Designing a nanobody against a zinc-binding CMP/dCMP deaminase

The target is a zinc-binding CMP/dCMP deaminase, possibly a single domain of it. The site combines a helical stretch with neighboring loops.

Target sequence: METDTGFKAALEEAQKGSDEGGVPIGAALVAADGKVLGRGHNMRIQKSSATLHAEISALENAGRLSAASYRGATMYTTLSPCDMCTGACIMYKIKRVVIGMILPAFSLLPC

Starting nanobody: QVQLVETGGGLVQPGGSLRLSCTASGFTFSKRFMTWYRQAPGKQRELVAVIYSTDNETNYTDSVRGRFTISRDNTKNMVYLQMNSLKPEDTAVYYCNVVSNYSWGQGTQVTVSS

The predicted pose of the binder on its target:
């Protein structure tokens, strides 16, 4: 069995988003050593924010980390990142994005 | 307090089908995402399928997409996994779970052998 701490964290965040009445999209940023650096979920409904997507929430919740902390990190997400979230990953030099088994039909819109 | 009971496993030939069932209790079933995992001998437990609480949204790991179907019955607090076109690689103990729960039931053995 594949145990994916980052993907499980993203899924837990998606559940939390749903519990709050929002869009069930979650993300987690995981360091090269497997430590979860930050996690979050889409806050479109909860905060009336068009830009606070799951990936952005995860990056914000990780806080300000050294550039070395992002080296080798992976962004796990339950939905394909849109252009904005892809750009954020590029800016942080996060080269690996894993879109988990949860691929909603609307992957280009909720981002 | 969370209880999960998996049933429906068995021995089947390649190409065959099985339907797994999971009875869940100890939480508000209709509000929680439900999952199926599997663990093959000598391997780590892996996530196979997810069904959202908002109904009809599902997802699958690539190796089972198109062959397995997760479903739920909120009136019976049950989750199902319909497994079609089974392959020897699908041989494993299958577990259901609720998202954010870290305890496991006994699981149900599925063996695909020719």
């Amino acid at each position: 069995m594949e145990t994916d701490t980052g993907f499980k964290a993203a899924l837990e965040e998606a559940q939390k988003g749903s519990d709050e009445g929002g869009v069930p999209i979650g993300a987690a940023l995981v360091a090269a050593d497997g430590k979860v650096l930050g996690r979050g979920h889409n806050m479109r409904i909860q905060k009336s924010s068009a830009t606070l997507h799951a990936e952005i929430s995860a990056l914000e919740n990780a806080g300000r980390l050294s550039a070395a902390s992002y080296r080798g990190a992976t962004m796990y997400t339950t939905l394909s990142p849109c252009d904005m979230c892809t750009g954020a990953c590029i800016m942080y030099k996060i080269k690996r994005v894993v879109i988990g088994m949860i691929l909603p039909a609307f992957s280009l819109l909720p981002c | 307090q969370v209880q999960l009971v998996e049933t429906g496993g068995g021995l089947v030939q390649p190409g065959g089908s099985l339907r797994l069932s999971c009875t869940a209790s100890g939480f508000t079933f209709s509000k929680r995402f439900m999952t199926w995992y599997r663990q093959a001998p000598g391997k780590q437990r892996e996530l196979v399928a997810v069904i959202y609480s908002t109904d009809n949204e599902t997802n699958y790991t690539d190796s089972v997409r198109g062959r397995f179907t997760i479903s739920r019955d909120n009136t019976k607090n049950m989750v199902y996994l319909q497994m079609n076109s089974l392959k020897p690689e699908d041989t494993a103990v299958y577990y259901c779970n609720v998202v954010s729960n870290y305890s496991w039931g006994q699981g149900t053995q599925v063996t695909v052998s020719s």

Nothing here has been made or measured; all structures and outcomes are computed. Numbering is sequential along each chain, and CDR1 to CDR3 are the nanobody's binding loops. Each design mutates the template, the best nanobody so far, and is compared with it.

Problem: What follows from F to N at position 33 and D to G at 55? In CDR1, F33 packs against target A14, Q15, S18 and P24; D55 in CDR2 has no stable contact.

Solution: The design scores far below the template, with no reliable pose. Losing the nonpolar ring is the likelier cause, though neither mutation is isolated.

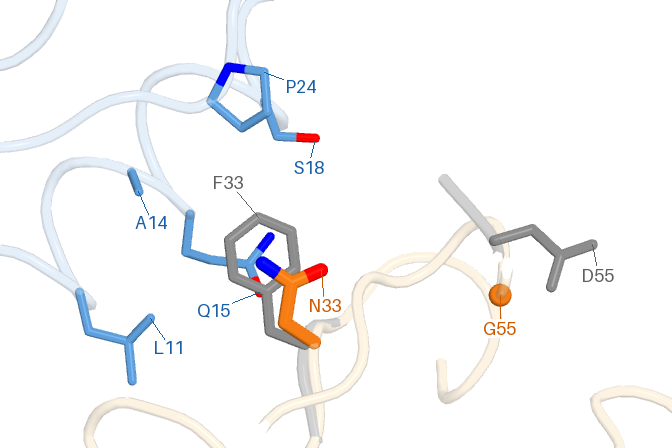
Positions 33 (F to N) and 55 (D to G) with target A14, Q15, S18 and P24, old side chains in gray, new in orange and target residues in blue. Here and below, any dashes link polar atoms that lie close in one sampled model; the text counts only contacts that most of the models share.

Problem: How about R to T at position 32 and V to L at 50? R32 grazes target Q15, while V50 rests on target L11.

Solution: This pair scores far below the template and cannot be placed confidently. Leucine may crowd L11, or threonine may lack arginine's useful charge.

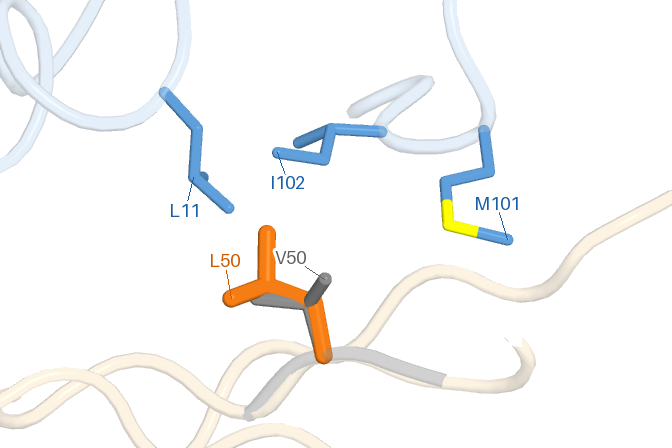
V to L at position 50, with target L11, M101 and I102.

Problem: Consider R to E at position 32, F to Y at 33 and Y to F at 52. R32 brushes target Q15, F33 lies against it, and Y52 lightly touches target P24 and T78. What happens?

Solution: The score falls far below the template's, and no clear pose emerges. Glutamate may be repelled by target D19, but either hydroxyl change could also matter.

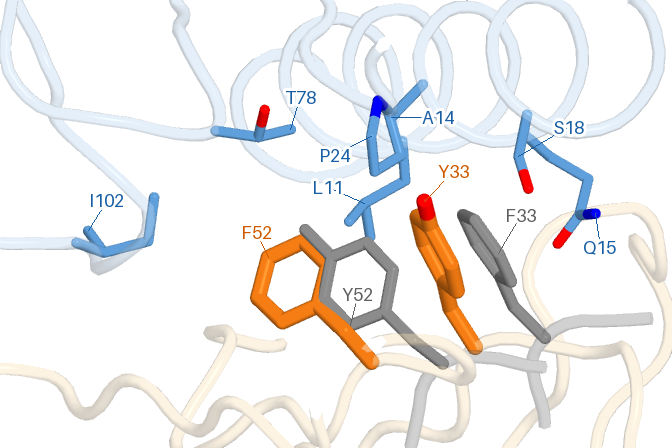
F to Y at position 33 and Y to F at 52, with target Q15, P24 and T78.

Problem: What about N to D at position 59 and V to L at 99? N59 hydrogen-bonds to target M101's backbone; V99 in CDR3 packs on target L11, E12 and Q15.

Solution: The design scores below the template. D59 keeps the bond and adds target G100, and binder R32 gains a salt bridge to target D19. However, L99 loses Q15 and binder Y102 loses its bond to E12, suggesting that leucine unsettles CDR3.

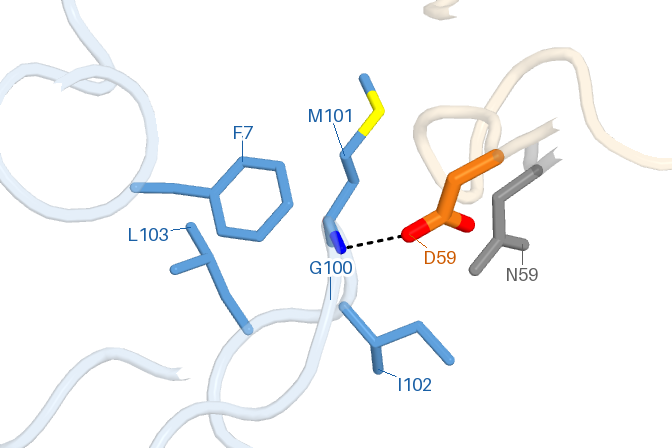
N to D at position 59, with target F7, G100 and M101.

Problem: How do F to Y at position 33, E to W at 57 and S to Q at 100 fare? F33 covers target A14 and Q15, E57 has no lasting contact, and S100 skims target E12.

Solution: They score below the template, leaving the pose uncertain. Tyrosine's hydroxyl may be hard to bury, but no contacts are available to confirm that.

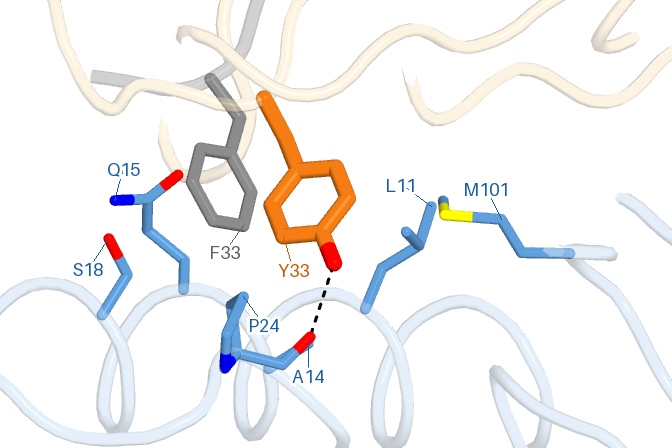
F to Y at position 33, with target A14, Q15, S18 and P24.

Problem: Take F to Q at position 33, N to Y at 59 and Y to F at 102. F33 packs on the target helix, while N59 and Y102 hydrogen-bond to target M101 and E12. What results?

Solution: The design lands far below the template, without a dependable pose. Making 33 polar and removing two hydrogen-bonding groups could each contribute.

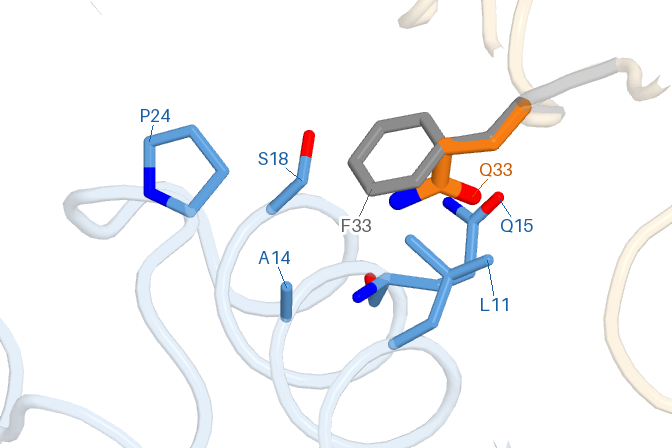
F to Q at position 33, with target A14, Q15, S18 and P24.

Problem: What comes of K to N at position 31, D to G at 55 and Y to D at 102? K31's backbone bonds to target Q15, D55 is free, and Y102 touches target K8 and E12.

Solution: This design scores above the template and replaces it. N31 keeps the backbone bond and G55 stays free. D102 forms a salt bridge with K8, while binder R32 packs on Q15 and pairs with target D19. Matched charges plausibly help, though the credit cannot be divided.

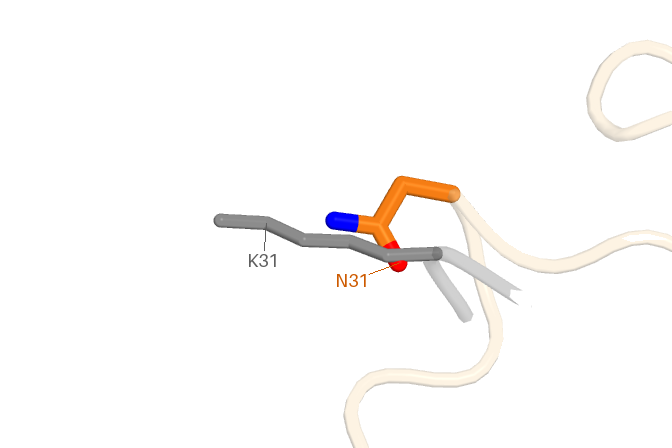
K to N at position 31, with no target residue near enough to draw.

Problem: What of R to K at position 32 and S to H at 53? R32 contacts target Q15 and D19; S53 in CDR2 only brushes target Q15 and S18.

Solution: Scoring above the template, the pair is carried forward. K32 gives up Q15 but retains the D19 salt bridge, and H53 hydrogen-bonds to S18. Histidine's longer reach may explain the gain.

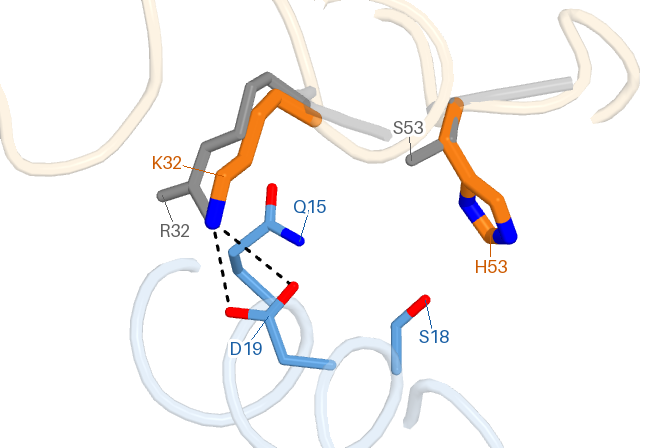
R to K at position 32 and S to H at 53, with target Q15, S18 and D19.

Problem: How does the design respond to K to T at position 32 and S to T at 100? K32 pairs with target D19, and S100 grazes target E12.

Solution: It scores far below the template, with no convincing pose. Short, neutral threonine cannot form the salt bridge, the likelier explanation.

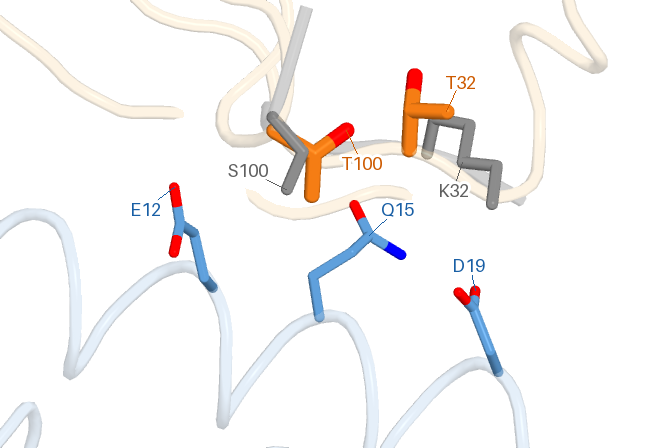
K to T at position 32 and S to T at 100, with target E12, Q15 and D19.

Problem: What follows from F to T at position 33, Y to V at 52 and H to Q at 53? F33 now packs on target L11, A14, Q15 and S18, Y52 on target P24, and H53 bonds to S18.

Solution: The result is far below the template, its placement unresolved. Removing three rings at once probably strips away too much packing.

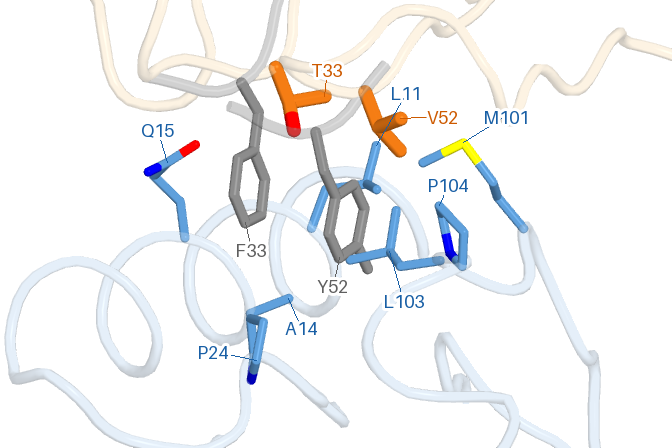
F to T at position 33 and Y to V at 52, with target L11, Q15 and P24.

Problem: How about F to Y at position 33, V to F at 99 and S to Y at 100? F33 and V99 share target L11 and Q15, while S100 skims target E12.

Solution: These score far below the template and yield no trustworthy pose. Three larger side chains may crowd the helix.

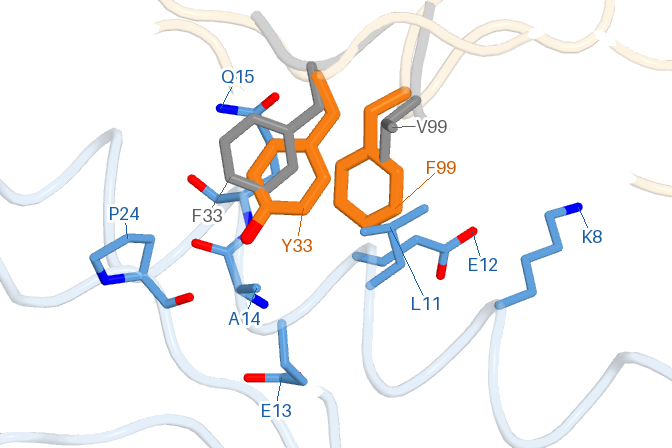
F to Y at position 33 and V to F at 99, with target L11, E12 and Q15.

Problem: What happens with K to R at position 32 and F to N at 33? K32 pairs with target D19, and F33 lies along the helix.

Solution: The score drops far below the template's, with no settled pose. Earlier templates accommodate arginine, so suspicion falls on polar asparagine.

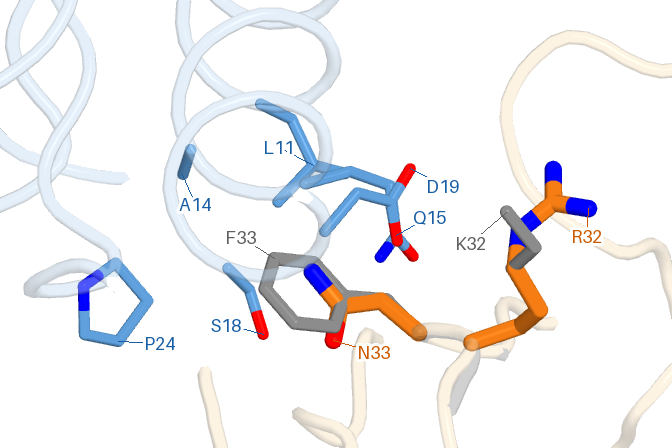
K to R at position 32 and F to N at 33, with target A14, Q15 and D19.

Problem: And K to R at position 32 with F to M at 33, replacing the same partners of target D19 and the helix?

Solution: This too scores far below the template. Unlike asparagine, methionine allows a pose, packing on target L11, A14 and Q15, which suggests a nonpolar preference. Yet M33 misses target S18, R32 trades the salt bridge for packing on Q15, and binder V99 loses Q15; these losses may explain the drop.

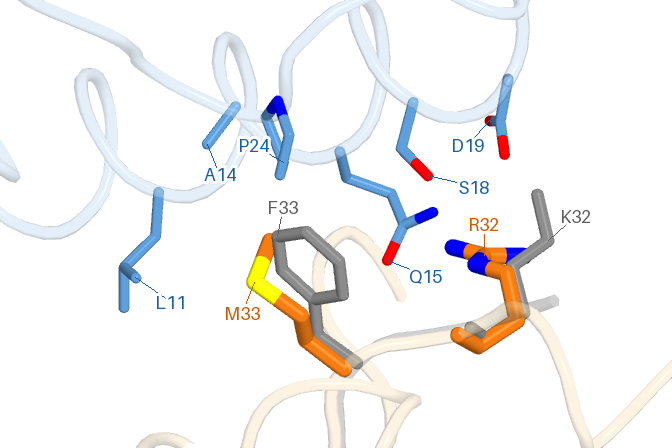
K to R at position 32 and F to M at 33, with target L11, Q15 and D19.

Problem: What about F to I at position 33 and H to P at 53? F33 spans target L11, A14, Q15 and S18, and H53 bonds to S18.

Solution: The design scores above the template and takes its place. I33 packs on A14 and Q15, keeping its backbone bond to Q15. P53 takes over target P24 from binder Y52, which reaches target T78, and binder N31's backbone now bonds to S18. Compact, rigid side chains may seat the loops better, but neither is tested alone.

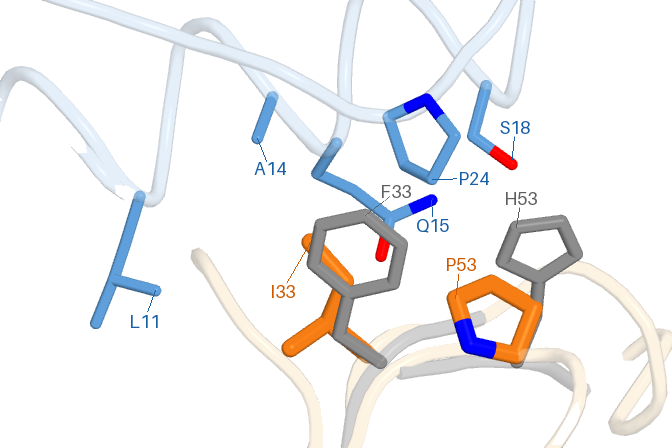
F to I at position 33 and H to P at 53, with target A14, Q15, S18 and P24.

Problem: How do N to S at position 31, N to I at 59 and V to M at 99 fare? N31's backbone bonds to target Q15 and S18, N59 now rests on target F7 and G100, and V99 on target L11, E12 and Q15.

Solution: They score far below the template. M99 keeps its partners and I59 adds target M101, but the pose shifts and S31 loses S18. Binder Y52 leaves L11 and T78 for target P24, which binder P53 loses. This rearrangement probably outweighs the added packing.

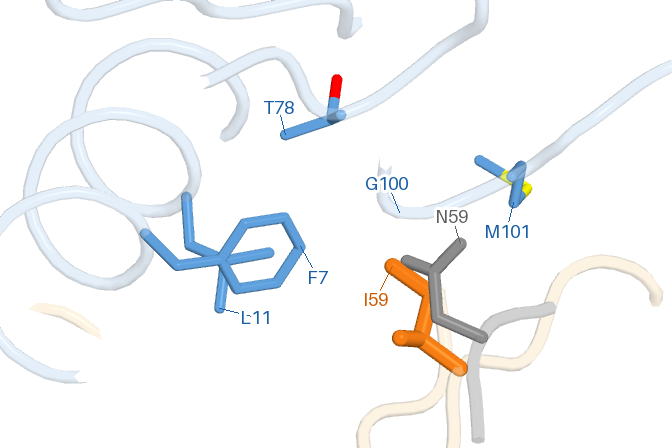
N to I at position 59, with target F7, G100 and M101.

Problem: What comes of V to A at position 50 and Y to Q at 52? Both pack on target L11, and Y52 also on target T78.

Solution: Far below the template is where this pair scores. A50 only grazes L11 and target M101, Q52 packs on target P24 and bonds to its backbone, and binder T61 reaches M101. These gains seemingly cannot replace the nonpolar cover over L11.

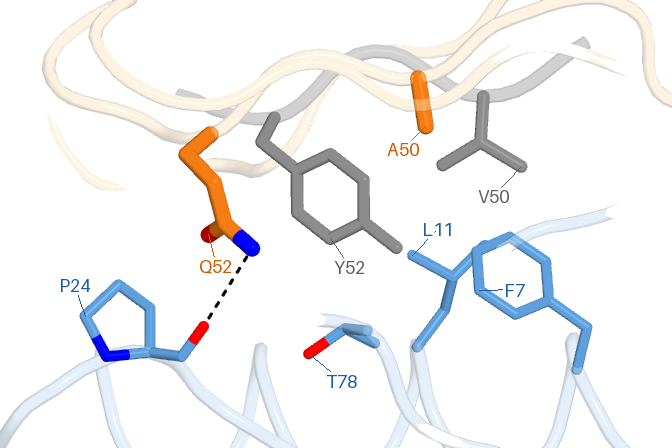
V to A at position 50 and Y to Q at 52, with target L11, P24 and T78.

The best design carries N31, K32, I33, P53, G55 and D102. It scores far above the start, and its predicted interface is moderately confident.

Final nanobody: QVQLVETGGGLVQPGGSLRLSCTASGFTFSNKIMTWYRQAPGKQRELVAVIYPTGNETNYTDSVRGRFTISRDNTKNMVYLQMNSLKPEDTAVYYCNVVSNDSWGQGTQVTVSS

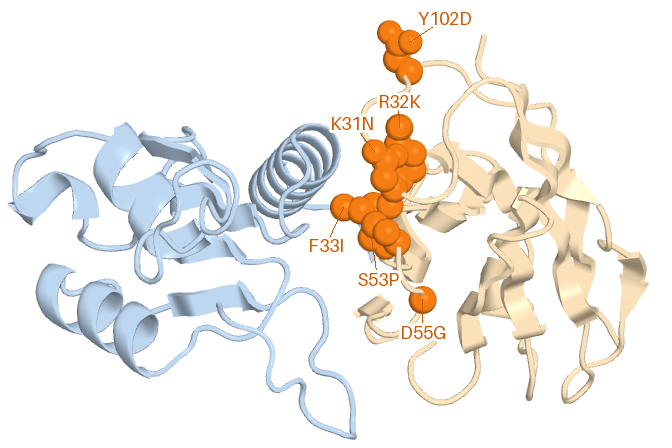
The whole final complex, with the target pale blue, the binder pale orange and side chains that differ from the start as orange spheres.

The predictions favor nonpolar cover for the target helix: binder I33 on A14 and Q15, with V50, Y52 and V99 around L11. Binder Y52 and P53 extend the packing to target T78 and P24, while L47 and N59 rest on target F7. The backbones of binder 31 and 33 hydrogen-bond to target Q15, and lysine at 32 supplies a positive partner for target D19. Binder D102 comes with an improvement, but its salt bridge is not among the final contacts.

They disfavor designs with neutral or acidic residues at 32, polar residues, tyrosine or methionine at 33, larger side chains at 99, or replacements for V50 and Y52. Because the mutations come in groups, each preference remains an inference.